# Designing a minibinder for an EthD domain-containing protein

How does a small helical protein hold on to a surface that is charged at one end and greasy at the other? This site, on an EthD domain-containing protein from Bacteroidota, runs from a helical stretch of lysine, arginine and glutamate, past alanines, a phenylalanine and a proline, into a loop bearing a methionine. A binder has to cover nonpolar surface without stranding polar groups away from water.

The target sequence: MKTKTGLLIVMLALLISCQQSSAPSLAFHKKGMIKVTIFYPNGEGKTFDMDYYINKHMPLVQRVYGNALKGLTIDKGIGGGSPDTPAPYMAIGHLYFENIAAYEEGLKKNRETFAADFPKYTNVMPVVQISEVIQ

The starting minibinder: NEYEELAKEAIKLTLQIIEVLEEKRAKAGGEDAAELQKQIQAADDALITLYIKIKAQSDDDEPEPGGMSKAELRKLIPVLRKILAAVQQ

Computed backbone of the complex, before any changes:
């Protein structure tokens, strides 16, 4: 009885833990969304403050874009494509919009706010790509 | 101080250039709009570069790798004014 009861409780806890979360998903990564990717090049003398980026810069971006920003993700570079090679980028940010006008309007209104914040977390010029999500 | 005033002026002029280009892009179409967008992108890159270099500068008067000295700002400002006048035409 004790062994069978203990197994049932563990299985119930596992089932509860595997319940689908109602938390925000990556539903914004869907066909037709506009995805703006900001790459921060890696290299000698280049710096990136990930804590500031996560806790200050990206929250600022969320505030000023408001409803226009449908989602974001942040990636830390951990390696290149070949063994023992450094990541080409220290960090990558992805911003999602319904359309390119939503991105451009927010950038136009907040240009200096974004530009002034860059040196607080990096000393590199970002590389930016605007993409349409296909899949 | 003078460094701060020069830095503010360079940023102000760069922002004014961008504003004029954005106004022109809003009225443009086709290849003209695409060309203006390229110019806006270049000016955005310049604005970010100014902020990075100004932050990195430790001694106002000494040229530094990755920085923008007082003398460099003084040379830049007339160039920015010339560009602003050109885009306003």

The structures and binding effects described here are all computed predictions, not measurements.

Each round edits the best design so far and is compared with it. Edits are always to the binder, which has 89 residues, so any number above 100 belongs to the target. At the start, the binder's first helix faces the charged stretch, and its second runs from R111 toward the target's loop.

Round 1. The edits are L15N, E22I, D44F and D45P. L15 rests against E112, E22 meets K108, and D45 touches M125, while E22 and D44 both form salt bridges with R111. The variant is predicted to bind more weakly and is dropped. It has no reliable placement on the target. Losing both of the arginine's acidic partners could be responsible, as could putting a proline into the second helix.

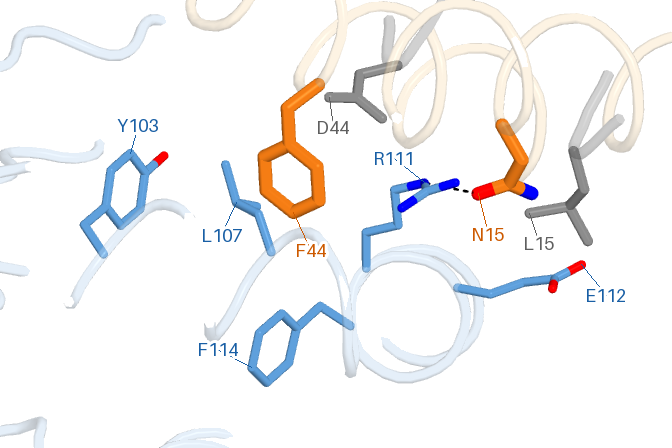
D44F and L15N near target L107, R111 and E112, with old side chains in gray, new ones in orange and target residues in blue. Only one of the repeated predictions is pictured each time, with dashes for its possible hydrogen bonds; the text counts only contacts that most of the models share.

Round 2. L15I reshapes the side chain lying against E112, and E22Q neutralizes the acid beside K108 and R111. Together they are predicted to diminish binding, so neither is kept. The model cannot place this variant with confidence. Glutamine can hydrogen-bond but cannot form a salt bridge, which may matter here, although isoleucine's branching might also fit poorly.

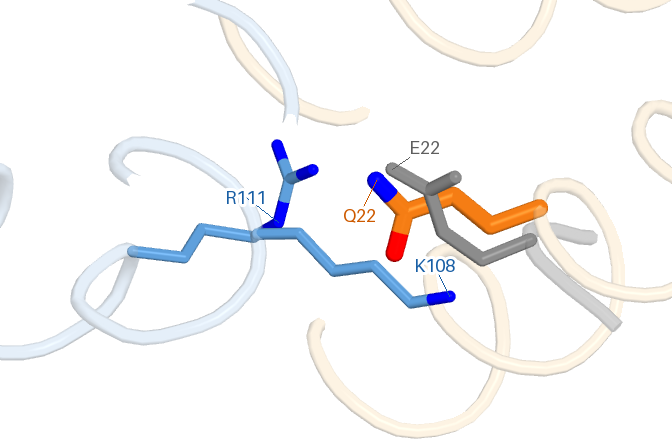
E22Q with target K108 and R111.

Round 3. E22A shortens that same partner of K108 and R111, while K55F replaces a lysine that leans on P119. This pair is predicted to bind worse, and the starting design stays. With no dependable binding geometry to inspect, the missing charge at position 22 is a suspect, but the phenylalanine cannot be cleared.

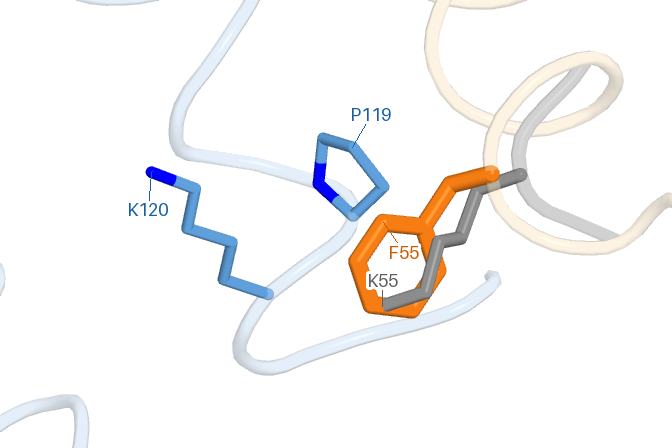
K55F beside target P119 and K120.

Round 4. D44Q removes one of the acids paired with R111. Y51E replaces a tyrosine that hydrogen-bonds to E112 and covers A115, A116 and P119. The variant is predicted to bind more weakly and is set aside. Its position on the target is uncertain. A glutamate would probably repel E112 and cover the alanines poorly, on top of the salt bridge lost at position 44.

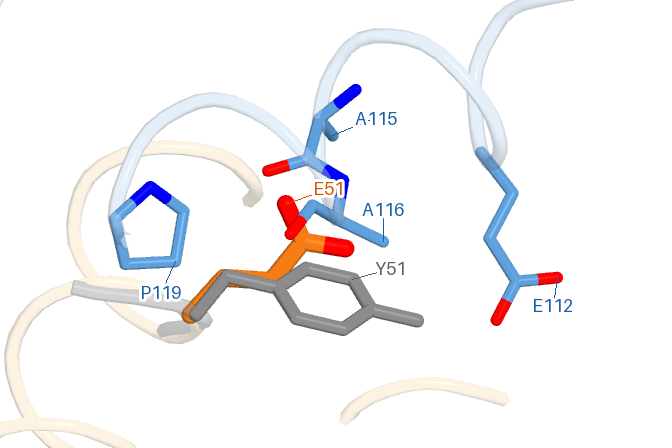
Y51E near target E112, A115, A116 and P119, with the variant laid onto the earlier design's pose.

Round 5. L47I alters the leucine nestled against R111 and A115, and K55L alters the lysine at P119. These edits are predicted to diminish binding and are discarded. No convincing complex emerges, so the cause is open. Isoleucine is as greasy as leucine, but it branches closer to the backbone and may not fill the same space.

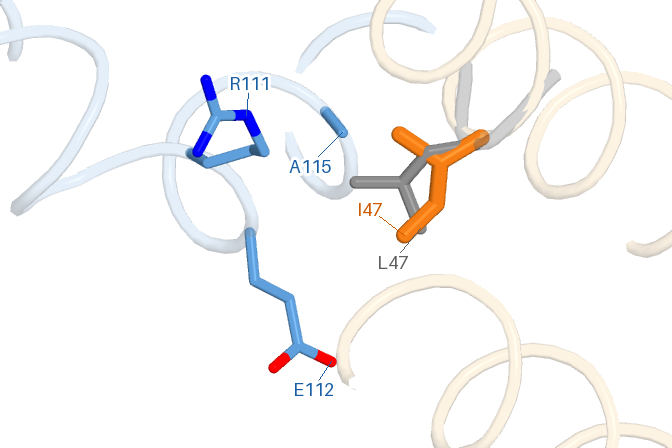
L47I near target R111, E112 and A115, with the variant laid onto the earlier design's pose.

Round 6. A single edit, I52F, enlarges a second-helix residue that touches P119 and N123. The variant is predicted to bind more tightly and becomes the best design so far. F52 keeps those neighbors and also reaches F118, T122, V124 and M125, although the binder's Y51 slips off P119. The broad ring probably fills space between the target's helix and loop that isoleucine leaves open.

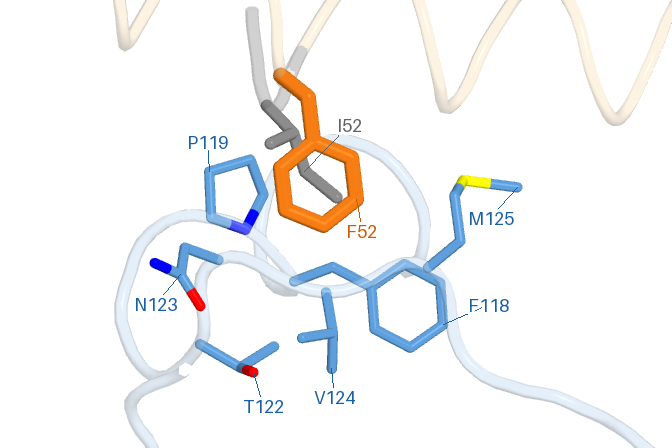
I52F among target F118, P119, T122, N123, V124 and M125.

Round 7. This round combines L15F, I18Y, I40K and L47V. L15 touches E112, I18 lies along R111, I40 grazes that arginine, and L47 contacts R111 and A115. The combination is predicted to bind far worse and is dropped. The model finds no trustworthy arrangement. Added rings could crowd the target's helix, lysine could repel R111, and valine could leave a gap.

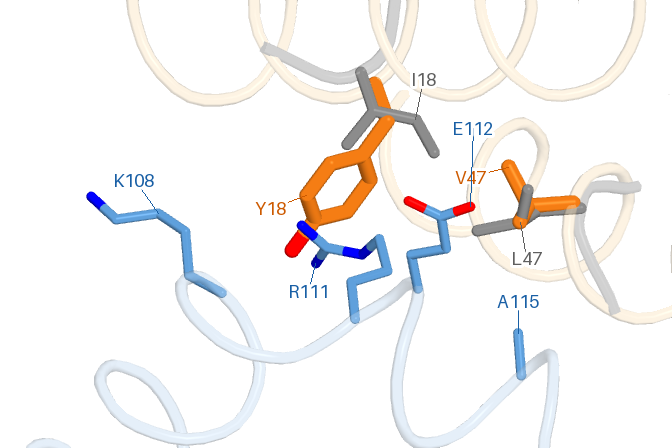
L47V and I18Y near target K108, R111, E112 and A115, with the variant laid onto the earlier design's pose.

Round 8. A46T and T49L change the second helix, where A46 has no lasting contact with the target and T49 only brushes M125. The pair is predicted to boost binding, and both edits carry forward. T46 still has no regular partner, and L49 still just skims M125, so the contacts do not explain the gain.

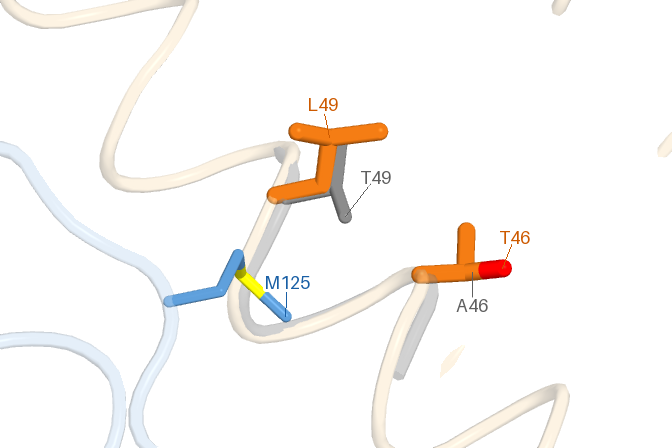
T49L and A46T, shown with target M125.

Round 9. The edits are L15K, I40L, I48M and K55F. L15 sits against E112, I40 at the fringe of R111, and K55 on P119, while I48 fits among A115, F118 and M125. The variant is predicted to bind much more weakly and is not kept. Its placement is unresolved. Lysine at position 15 might repel nearby R111, and flexible methionine might fill the nonpolar patch less snugly than isoleucine.

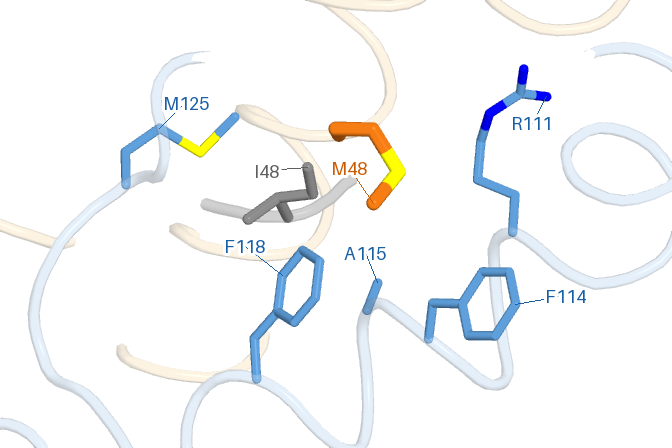
I48M among target R111, F114, A115, F118 and M125.

Round 10. L15H, L47W, I48V and Y51N come together. The old residues line the target's helix: L15 at E112, L47 at R111 and A115, I48 at A115, F118 and M125, and Y51 over A115 and A116 with its hydrogen bond to E112. The set is predicted to diminish binding sharply and is discarded. No credible binding mode appears. Tryptophan may be too bulky, while valine and asparagine offer less nonpolar cover.

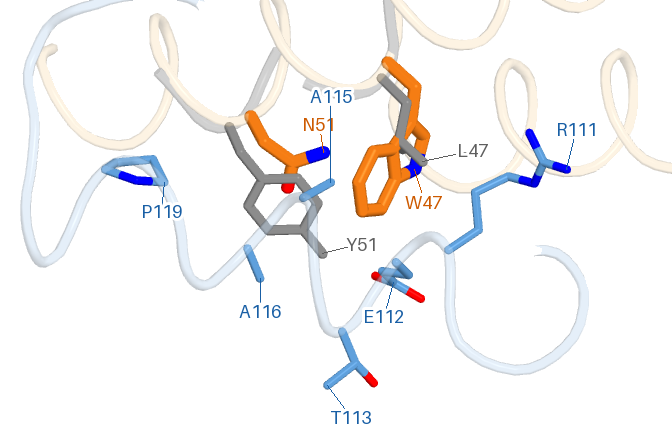
L47W and Y51N near target R111, E112, A115, A116 and P119, with the variant laid onto the earlier design's pose.

Round 11. Next come I18A, D45F, E62F and E64S. I18 touches R111 and D45 touches M125, while the two glutamates sit in a binder loop with no consistent partner on the target. The variant is predicted to bind better, and all four edits join the best design so far. A18 still meets R111, and F45 lies against M125, a plausible match of ring and sulfur-bearing side chain. F62 reaches P119, T122 and N123, and S64 grazes N123. The binder's L15 also picks up R111, and its F52 picks up P126. Wider nonpolar coverage may explain the gain, but no single edit can be credited.

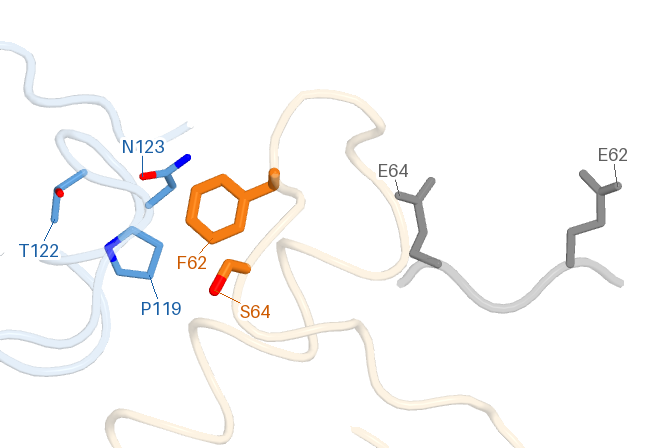
E62F and E64S near target P119, T122 and N123, with the old binder laid onto the new pose.

Round 12. K55E alone reverses the charge of the residue resting on P119. The variant is predicted to bind about as well as before, so the lysine stays. E55 still touches P119, although the binder's F62 loses P119 and N123. The contact probably uses the side chain's carbon stem, which lysine and glutamate both supply.

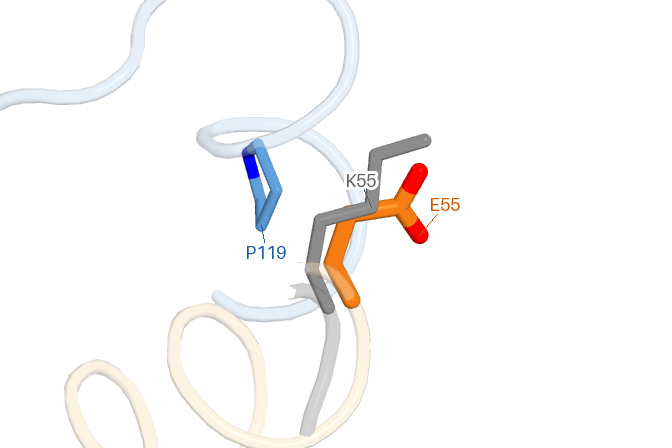
K55E beside target P119.

Round 13. The edits are I11Q, L15F, I48V and P63I. I11 brushes E112, L15 contacts R111 and E112, I48 meets A115, F118 and M125, and P63 skims the target's G45 and N123. This variant is predicted to bind far more weakly and is dropped. Q11 loses its light contact, F15 only grazes E112, and the binder's Y51 and F52 lose their packing against E112 and P126, respectively. V48 keeps its neighbors. The gains, a backbone hydrogen bond from I63 to N123 and contacts from binder Y51 to P119 and P65 to N123, apparently cannot offset a looser fit around R111 and E112.

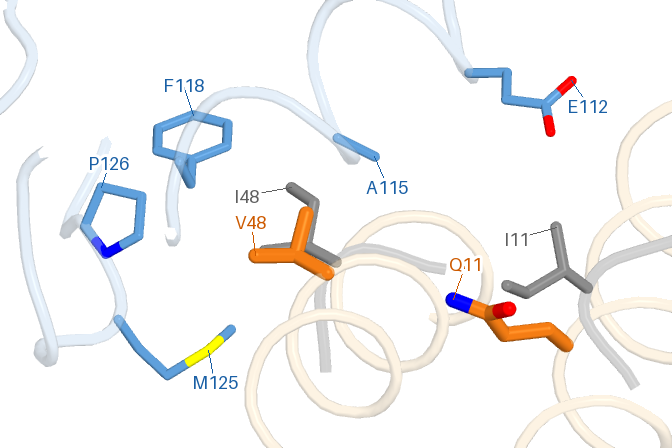
I48V and I11Q with target E112, A115, F118, M125 and P126.

Round 14. E22K, on its own, reverses the charge that lies against K108 and pairs with R111. It is predicted to diminish binding greatly, and the glutamate stays. The model cannot settle on a placement, but the likely cause is a salt bridge replaced by repulsion from two positive neighbors. The earlier losses with isoleucine, glutamine and alanine here also fit a need for negative charge, though each came with other edits.

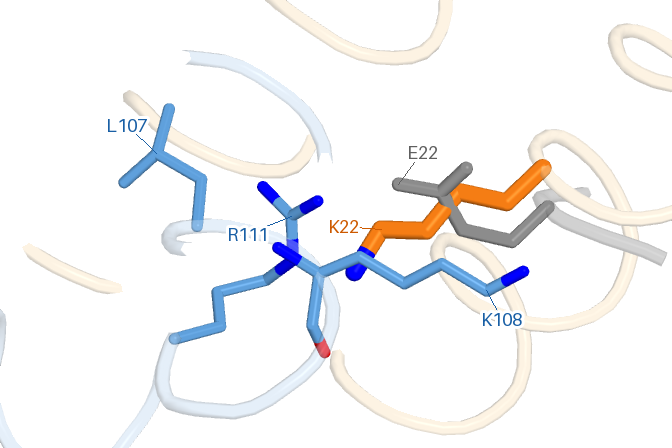
E22K near target L107, K108 and R111.

Round 15. Y51L replaces the tyrosine that hydrogen-bonds to E112 and covers A115 and A116. The variant is predicted to bind worse and is set aside. L51 still covers the alanines but no longer reaches E112. The binder's F52 also loses P126, while its P63 gains a backbone hydrogen bond to N123. Nonpolar bulk alone seems insufficient: tyrosine offers both a broad ring and a hydroxyl for the glutamate.

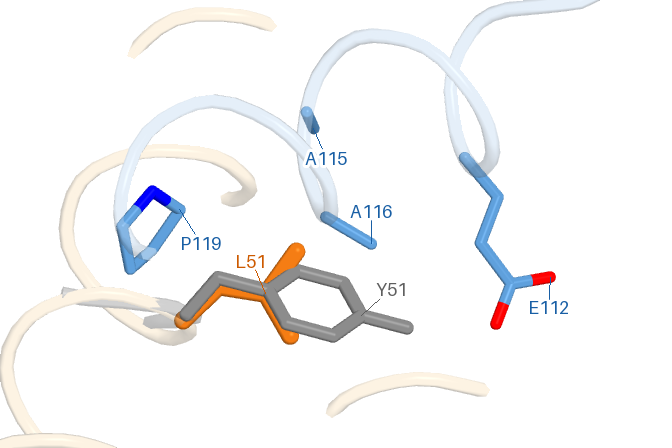
Y51L with target E112, A115, A116 and P119.

Round 16. F52Y adds a hydroxyl to the ring that touches F118, P119 and the loop from T122 to P126. P78A changes a third-helix residue with no regular target contact. The pair is predicted to bind more tightly and becomes the best design so far. Y52 hydrogen-bonds to the backbone of V124 and keeps the ring's contacts except P126, which the binder's I48 now touches. Binder Y51 regains P119, and A78 still has no partner. The new bond may anchor the ring, and alanine may steady the third helix, but the two effects cannot be separated.

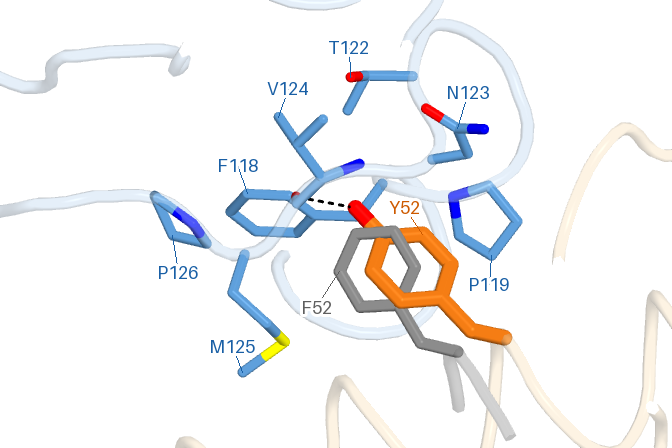
F52Y among target F118, P119, T122, N123, V124, M125 and P126.

Round 17. L47I, I48V, Y51F and F62L are all conservative edits. L47 contacts R111 and A115, and I48 contacts A115, F118, M125 and P126. Y51 bonds to E112 and spans A115, A116 and P119, while F62 meets P119 and N123. The variant is predicted to bind far worse and is not kept, and its placement is unreliable. Phenylalanine cannot supply the hydrogen bond to E112, and the other changes may each loosen the fit.

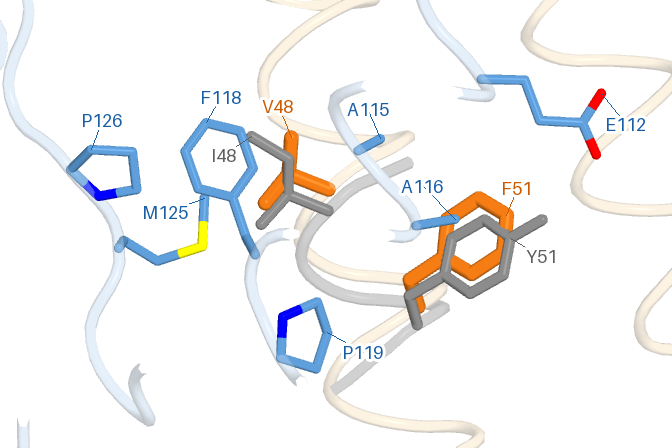
Y51F and I48V with target E112, A115, A116, F118, P119, M125 and P126.

The overall best is the design from round 16, which is predicted to bind far more tightly than the start. It carries I18A, D45F, A46T, T49L, I52Y, E62F, E64S and P78A.

The final sequence: NEYEELAKEAIKLTLQIAEVLEEKRAKAGGEDAAELQKQIQAADFTLILLYYKIKAQSDDDFPSPGGMSKAELRKLIAVLRKILAAVQQ

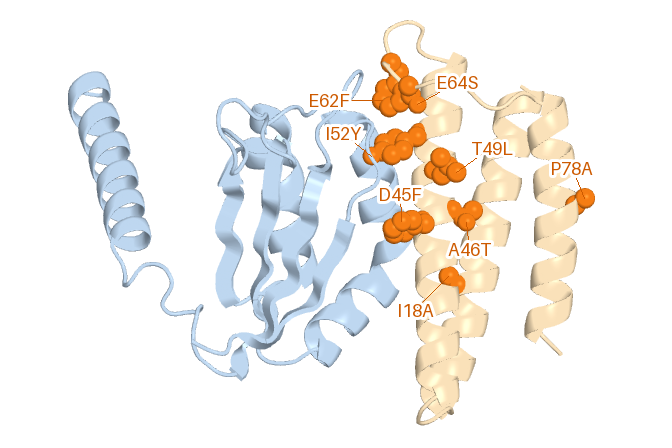
The final complex, with the target in pale blue, the binder in pale orange and side chains that differ from the start as orange spheres.

So what does this target want? At the charged end, the predictions favor complementary charges. In the confidently modelled final interface, binder E22 and D44 pair with R111, and binder R25 pairs with E104. The evidence is clearest at position 22, where an acid is favored and lysine is one to avoid.

In the middle, they favor tyrosine at position 51, with its ring over A115 and A116 and its hydroxyl bonded to E112. Binder L15, L47 and I48 provide close nonpolar packing. Every variant that changes one of these three is predicted to bind worse, though always with other edits present, so even similar replacements deserve caution. Position 18 tolerates alanine in the combination tried, and position 55 accepts either lysine or glutamate.

At the target's loop, the predictions favor aromatic rings, most clearly at position 52, where tyrosine can also bond to the backbone of V124. Binder F45 against M125 and F62 against P119 and N123 extend that cover, though neither is tested alone, and binder P63 touches the target's T47 and adds a backbone hydrogen bond to N123. The favored binder spreads across this loop while preserving its salt bridges to R111 and its hydrogen bond to E112.